Designing a minibinder for riboflavin kinase

A binder at this site on Candida viswanathii riboflavin kinase faced a mixed surface, with hydrocarbon side chains beside charged groups and exposed loop backbone. The chemical problem was to cover nonpolar surface without stranding polar groups that would otherwise bond to water. All structures and outcomes here were computed rather than measured, with a model scoring each interface.

Target sequence: MTVQPENEGITFPIKQGSSIIAGFGRGSSELGIPTANVPINESLNKLSTGIYYGWCRLIPVTTQCDEIRKRVDGKEVLFNHGNNLTTDEVRVLPMVMSIGWNPYYHNKDKTAEVHIIHKFNKNFYGSKIEYVVLGYIRPELNFNSVDELIETINGDIKYAKEKLESDEKQGSEYF

Starting binder, 63 residues: MSEEEERRKKVEEIEDILEDALEDEDILEEVDVDELVKELAENKIVLTYRNRLRFMEVFQLKR

Backbone model:
């Protein structure tokens, strides 16, 4: 039996929904391409830092109108609340979730960041997101070359897709 | 300047470089990807997943 010492006592799946929140960082806090920060709650706080896989879906907030908001650097961004997402963009999609530390205050606060494995050509600021975390991929890793970085990211995506394809349940069955 | 503030400043600088490079071809042309990798390693900076994706995109655009 292969047991991962990290996350002993954790039972997957972990299913939750939330508004998409700003991440940490000056220039990117409100422009989430193609990642979405989600709040750290009790269930996520128990997870070791690292990379996880699962499913997610974006949920437009149809009761909200488009609005223009300013970033801290003065740039204007359209908050469309996900209301112009297509049918393909709101279906259940594969994702990886990064549980990491706040980049500004090392080892002080955890962050949760969902990378949706789908090519978007638009933002979805102001949307909600539902997700289910199914398993662990790897710990956080440093890299010493661009090739290591690319291999690691591509490896995450490949691993997630393979695990999700081999699952007896279809992604939609978790929602 | 504390170690936390120095790290924060460095992270912000790298985030700004990556974001600017994706928005401006002149900046993209000037970015030295290998030098950024060395800087991250030397300072033991762990990028967020979003910034790793941006880094990969910058590299792919430069080839």
């Amino acid at each position: 039996m292969t047991v991962q010492p990290e996350n002993e006592g954790i039972t997957f799946p972990i299913k939750q929904g939330s508004s998409i929140i700003a991440g940490f960082g000056r220039g990117s806090s409100e422009l989430g391409i193609p990642t979405a920060n989600v709040p750290i709650n009790e269930s996520l706080n128990k997870l070791s830092t690292g990379i996880y896989y699962g499913w997610c879906r974006l949920i437009p907030v149809t009761t909200q109108c488009d609005e223009i908001r300013k970033r801290v650097d003065g740039k204007e961004v359209l908050f469309n609340h996900g209301n112009n997402l297509t049918t393909d963009e709101v279906r259940v999609l594969p994702m990886v979730m990064s549980i990491g530390w706040n980049p500004y205050y090392h080892n002080k606060d955890k962050t949760a960041e969902v990378h949706i494995i789908h090519k978007f050509n638009k933002n979805f600021y102001g949307s909600k997101i539902e997700y289910v975390v199914l398993g662990y991929i790897r710990p956080e890793l440093n890299f010493n070359s661009v090739d290591e970085l690319i291999e690691t990211i591509n490896g995450d995506i490949k691993y997630a897709k393979e695990k999700l394809e081999s699952d007896e349940k279809q992604g939609s069955e978790y929602f | 300047m504390s170690e936390e503030e120095e790290r924060r400043k460095k992270v912000e600088e790298i985030e700004d470089i990556l974001e600017d490079a994706l928005e401006d071809e002149d900046i993209l042309e000037e970015v030295d990807v290998d030098e950024l990798v060395k800087e991250l390693a030397e300072n033991k900076i762990v990028l967020t997943y979003r910034n790793r994706l941006r880094f990969m995109e910058v590299f792919q655009l430069k080839r």

A script chose the swaps, all in the binder, and each step was made on the best design so far, called the working design.

1. E4Y, A41P, Y49W and R52F together scored far below the starting design and were discarded. The model could not place this binder reliably. Binder Tyr49, in helix 4, had nestled among target Ile51, Val96, His115 and Ile153 while hydrogen bonding to target Asp156. Tryptophan is bulkier and lacks the hydroxyl, and proline can disrupt helix 3, but no single swap could be blamed.

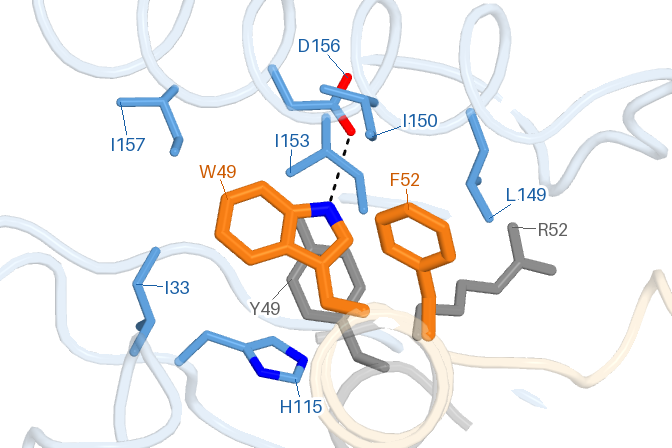
Y49W and R52F near target His115, Ile153 and Asp156, with old side chains gray, new ones orange and target residues blue. Each close-up shows one of several predicted models, with close polar atoms joined by dashes; only those that persist from model to model count as bonds in the text.

2. L40A scored above the starting design and became the working design. Leu40 in binder helix 3 had rested against target Phe143, whereas alanine made no lasting contact. Binder Glu23 meanwhile reached target Leu31. Losing a hydrophobic contact usually costs something, so the smaller side chain may have let the binder settle better.

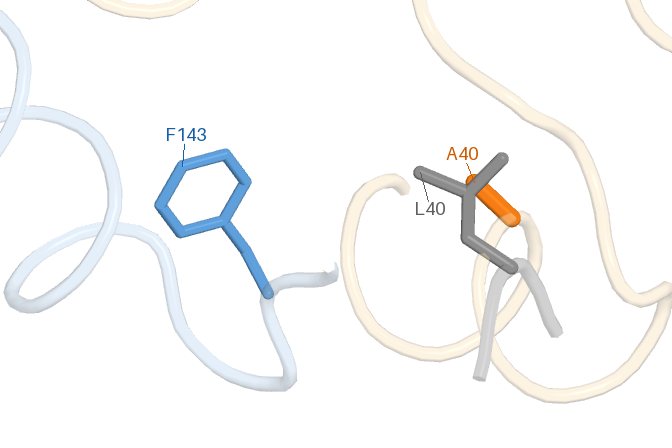
L40A beside target Phe143.

3. L53Q fell far below the working design and was dropped. Leu53 in binder helix 4 had lain against target Pro34, His115 and Ile153, and with glutamine no dependable binding geometry emerged. An amide is costly to bury without hydrogen bond partners, so this largely nonpolar patch probably suited leucine better.

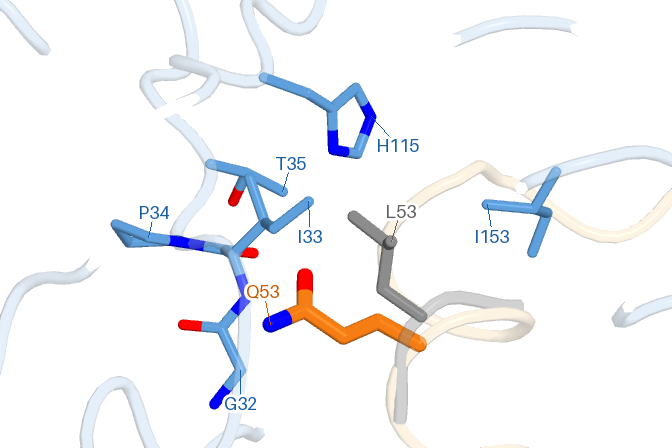
L53Q among target Pro34, His115 and Ile153.

4. R8I with A41R scored below the working design, and neither was kept. Isoleucine in binder helix 1 still met target Tyr104, and Arg41 made fuller contact with target Phe143 and Asn144 than alanine had. However, binder Tyr49 lost its backbone hydrogen bond to target Glu113, suggesting that added contact at the edge came at the center's expense.

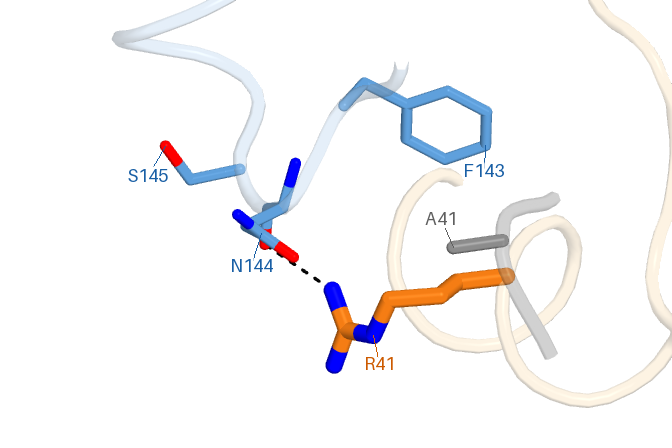
A41R beside target Phe143 and Asn144.

5. R52L and M56R, both in helix 4, scored above the working design and were carried forward. Binder Arg52 had bonded to target Glu140 and the Leu141 backbone, but sat near the like charge of target Arg138. Leucine gave up those bonds, removed the repulsion and fitted against target Phe143, Leu149 and Ile153. Binder Arg56 preserved methionine's contacts with target Ile150 and Ile153 and added a hydrogen bond to target Asn154. Either swap, or both, could have supplied the gain.

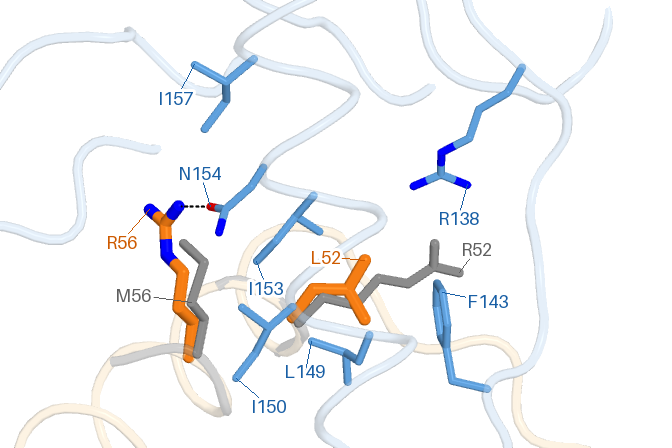
R52L and M56R near target Arg138, Phe143, Ile153 and Asn154.

6. V33I scored about level with the working design, so valine stayed. Both side chains touched target Val146 from binder helix 3, and the extra carbon found no new partner. Binder Asp34 lost a hydrogen bond to that valine's backbone at no evident cost.

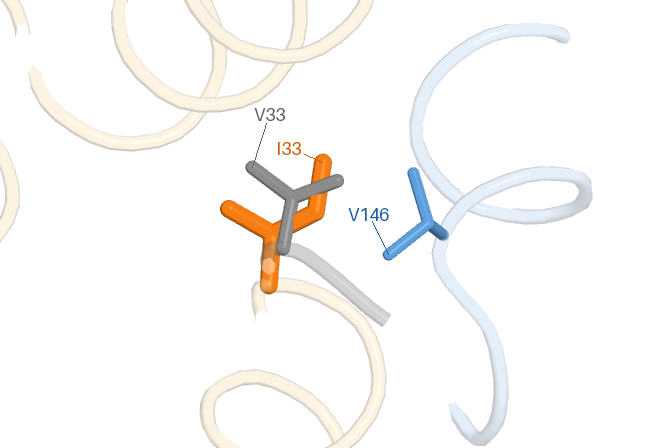
V33I beside target Val146.

7. V11M, A41S, V46I and F55I scored above the working design, and all four were adopted. Met11 in binder helix 1 reached target Pro103, where valine had made no steady contact. Binder Ile46 and Ile55 kept their predecessors' partners, target Glu140 and Leu149 respectively, and Ser41 remained at the fringe. Methionine's longer reach was a plausible explanation, but it was never tested alone.

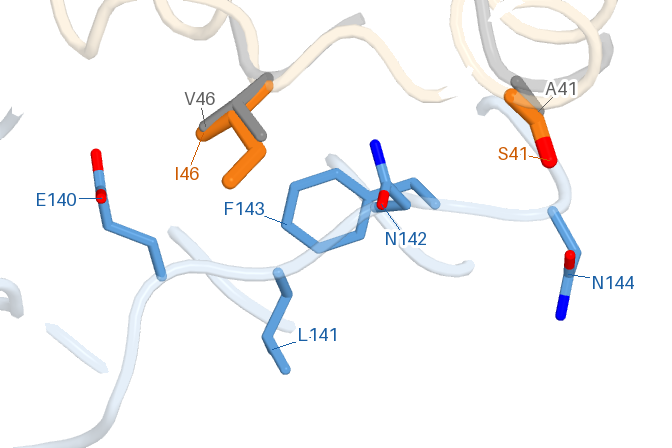
V46I and A41S along the target loop from Glu140 to Asn144.

8. The set E12S, S41P, I45V and L52I was rejected after scoring far below the working design. The binder shifted position. Its Ser12 no longer reached target Tyr104, Val45 lost the backbone hydrogen bond to target Asn142, and Ile52 lost target Phe143. Isoleucine branches closer to the backbone than leucine and may have fitted poorly, while proline may have strained helix 3.

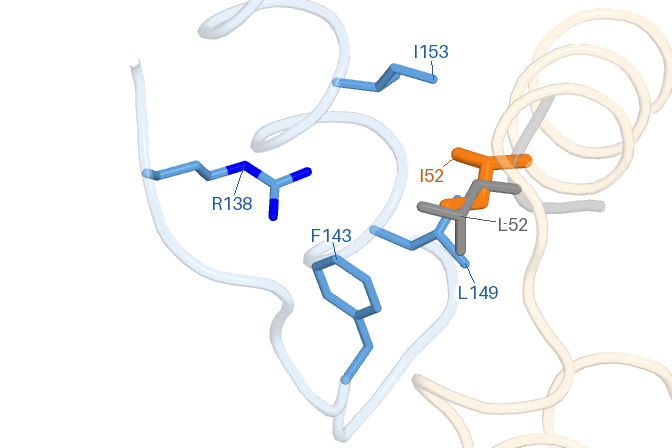
L52I near target Phe143, Leu149 and Ile153.

9. E15D left the score essentially unchanged and was not retained. Glutamate in binder helix 1 had only grazed target Tyr104, and the shorter aspartate hydrogen bonded to it. An exposed hydrogen bond largely replaces one with water, which may explain why nothing was gained.

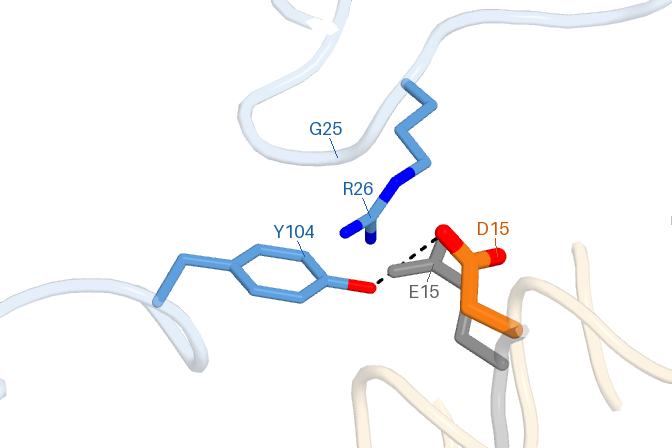
E15D near target Arg26 and Tyr104.

10. E57K also scored on a par with the working design, which stood. This helix 4 position traded a glancing contact with target Ile33 for contact with target Ser29. Tolerance of a full charge reversal suggested that it remained mostly in solvent.

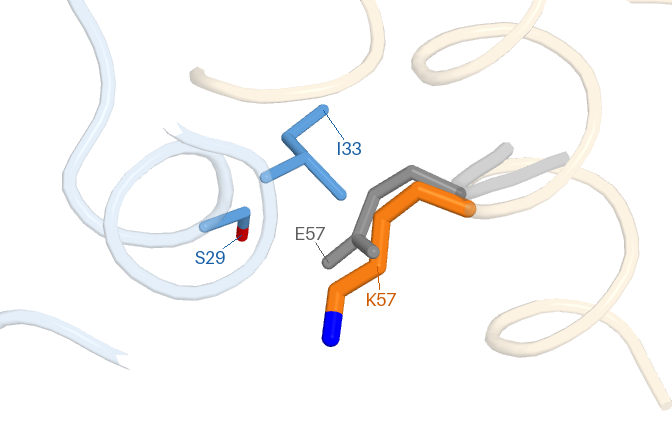
E57K near target Ser29 and Ile33.

11. F59H scored much the same as the working design and was set aside. Histidine in helix 4 covered target Val146 and Ile150 as phenylalanine had, so a smaller, more polar ring apparently sufficed. Binder Arg54 exchanged its contact with target Ile33 for a salt bridge to target Glu30.

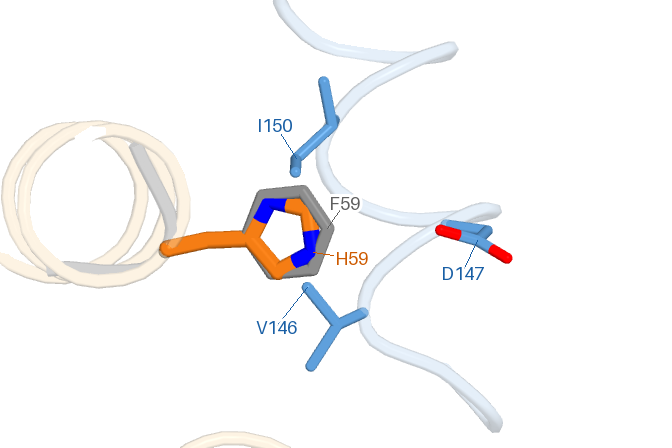
F59H beside target Val146 and Ile150.

12. D16Y, V33M, I45L and R50H landed far below the working design and were discarded. Arg50 in binder helix 4 had hydrogen bonded to target Thr35 and Asn37 and formed a salt bridge with target Glu113. Histidine, shorter and usually neutral, lost the Asn37 bond and the bridge and turned toward target Gly27 and Ser28. The binder also shifted, with Met33 loosening from target Val146 and Leu45 losing the backbone bond to target Asn142, so the damage may have been shared.

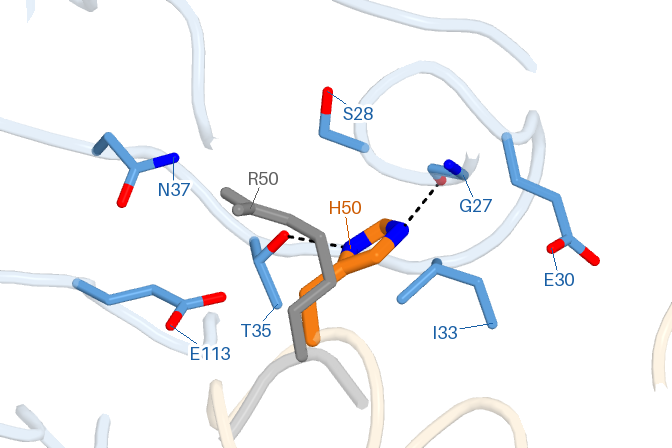
R50H among target Gly27, Thr35, Asn37 and Glu113.

13. With E23D, S41D, K44H and R50K, the score stayed about level, and the working design was unchanged. Binder Asp23 preserved a salt bridge to target Lys75, Asp41 leaned on target Phe143 and Asn144, and His44 stayed peripheral. Binder Lys50 kept contact with target Thr35 and the backbone bond to target Glu113, but lost arginine's other polar bonds. Those bonds therefore seemed dispensable with a flexible, positive replacement, unless the other swaps compensated.

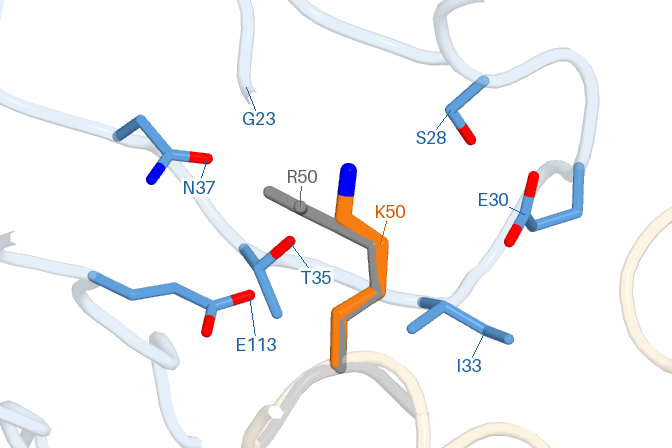
R50K near target Thr35, Asn37 and Glu113.

14. D16K made no real difference to the score and was not kept. Aspartate in binder helix 1 had only brushed target Arg26, and lysine had no steady partner. Its flexible chain could presumably avoid the like charge by pointing into water.

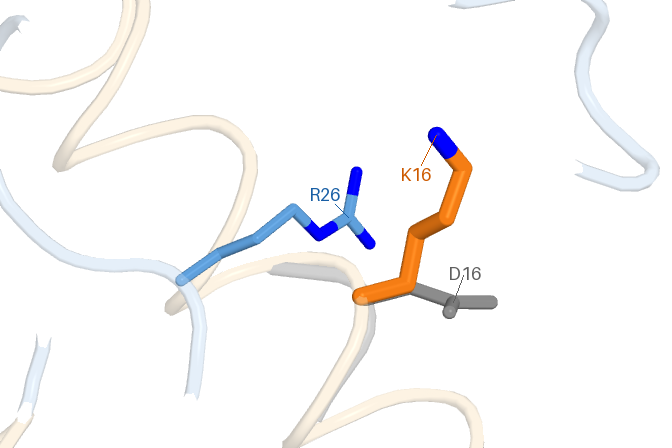
D16K near target Arg26.

15. E12R, E15L, D34E and R50W scored far below the working design, and none survived. Binder Arg12 and Glu34 kept the existing partners, and Leu15 reached target Pro103. Binder Trp50 lay against target Ser28 and Thr35 without arginine's side-chain bonds. Since lysine had also lacked those bonds, the ring's bulk or lack of charge was a likelier culprit, although the accompanying swaps left this uncertain.

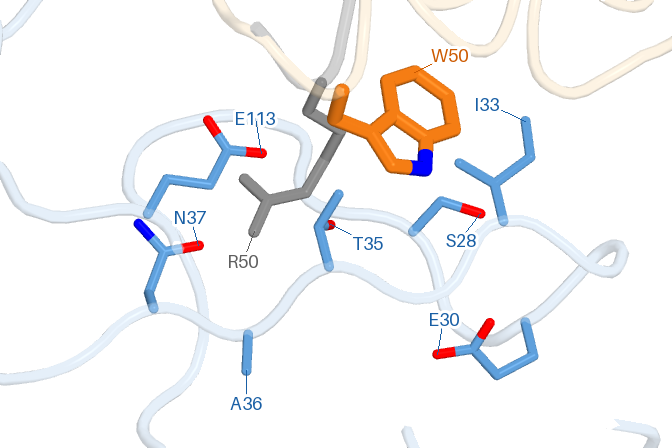
R50W among target Ser28, Thr35 and Glu113.

16. E19M came in below the working design, so glutamate stayed. From binder helix 1, Glu19 had touched target Gly25 and Arg26 and hydrogen bonded to the Arg26 backbone. Methionine still touched that arginine but lost the bond and the glycine contact. A carboxylate probably suited this loop better, accepting a backbone hydrogen bond beside a positive side chain.

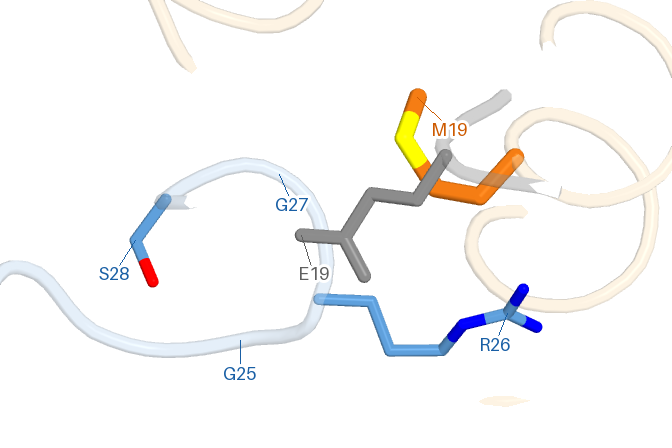
E19M beside target Gly25 and Arg26.

17. R8L, D34L, I46H and L53N together scored below the working design and were dropped. His46, in a binder loop, gained hydrogen bonds to target Glu140 and Asn142, while binder Leu8 and Leu34 maintained contact. However, binder Asn53 lost target Ile33, and binder Val33 and Val37 lost target Val146. The amide at position 53 echoed step 3, though its own contribution could not be separated.

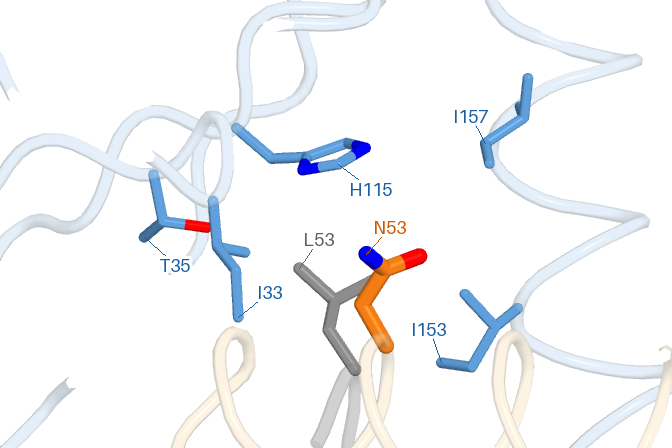
L53N near target Ile33, His115 and Ile153.

18. Combining E57K and F59H gave a score roughly equal to that of the working design, which was retained. Binder Lys57 only skimmed target Ile33, and His59 again covered target Val146 and Ile150. Two individually neutral swaps in helix 4 remained neutral together.

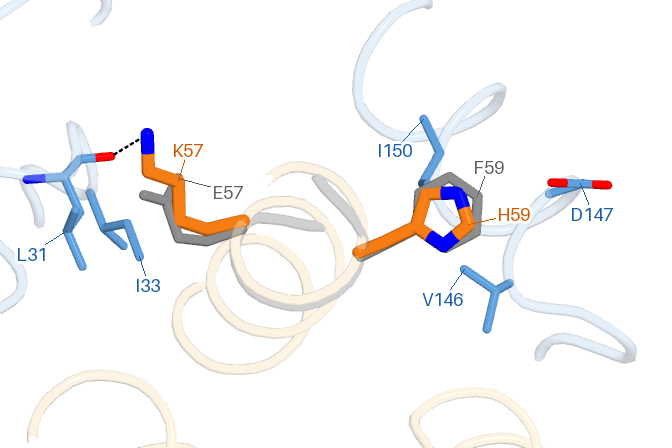
F59H and E57K near target Ile33, Val146 and Ile150.

19. M1N, E23S, R50Y and F59Y scored below the working design and were rejected. Binder position 1 stayed clear of the target, Ser23 lost the salt bridge to target Lys75, and Tyr59 lost target Ile150. Binder Tyr50 left target Thr35 and Asn37 for target Gly27 and Ile33. A ring at position 50 again accompanied a decline, but the other losses could also have contributed.

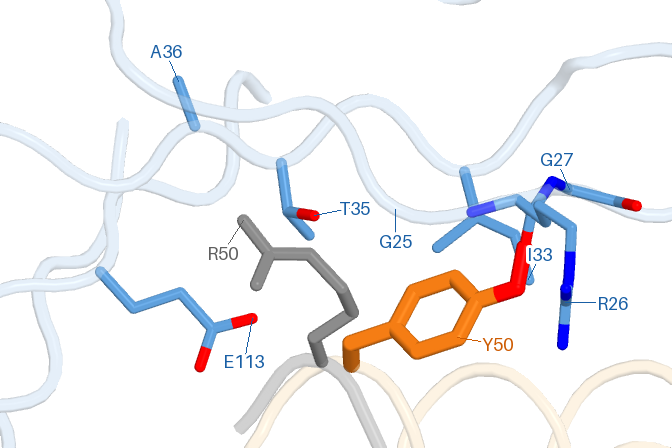
R50Y near target Gly27, Ile33, Thr35 and Glu113.

The best design overall came from step 7 and carried V11M, L40A, A41S, V46I, R52L, F55I and M56R. It scored far above the start, with a confidently predicted interface.

Final sequence: MSEEEERRKKMEEIEDILEDALEDEDILEEVDVDELVKEASENKIILTYRNLLRIREVFQLKR

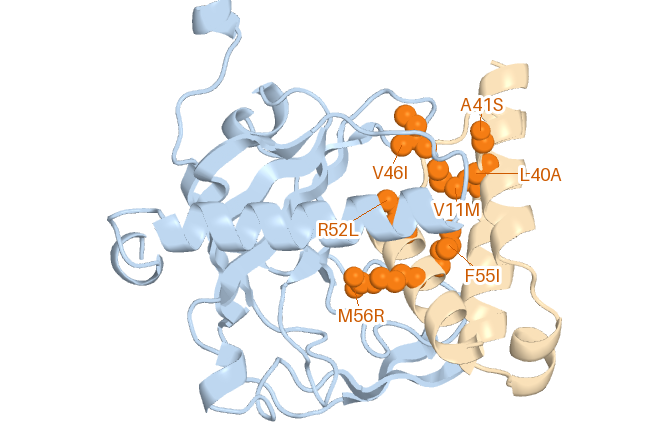
The final complex, with the target pale blue, the binder pale orange and side chains that differ from the start as orange spheres.

The predictions favored an interface centered on binder helix 4. Tyr49 offered a ring to the pocket around target Ile51, Val96 and His115, and a hydroxyl to target Asp156, although it was never varied alone. Position 50 suited a flexible, positive side chain near target Thr35 and Glu113. Leucines at 52 and 53 and isoleucine at 55 covered nonpolar surface, including target Ile33, Phe143, Leu149 and Ile153. Arg56 combined a hydrocarbon stem against target Ile150 with a polar tip at target Asn154, and position 59 accepted phenylalanine or histidine.

Around this core, the predictions favored a small residue at binder position 40, modest hydrophobic side chains at 33 and 37 against target Val146, and glutamate at 19 for the target Arg26 backbone. Binder Met11 against target Pro103 belonged to an improved combination, while positions 15, 16 and 57 tolerated the swaps made there singly. The clearest things to avoid were glutamine at 53 and methionine at 19. Rings at 50, proline at 41, tryptophan at 49 and phenylalanine or isoleucine at 52 were also suspect, but appeared only alongside other swaps.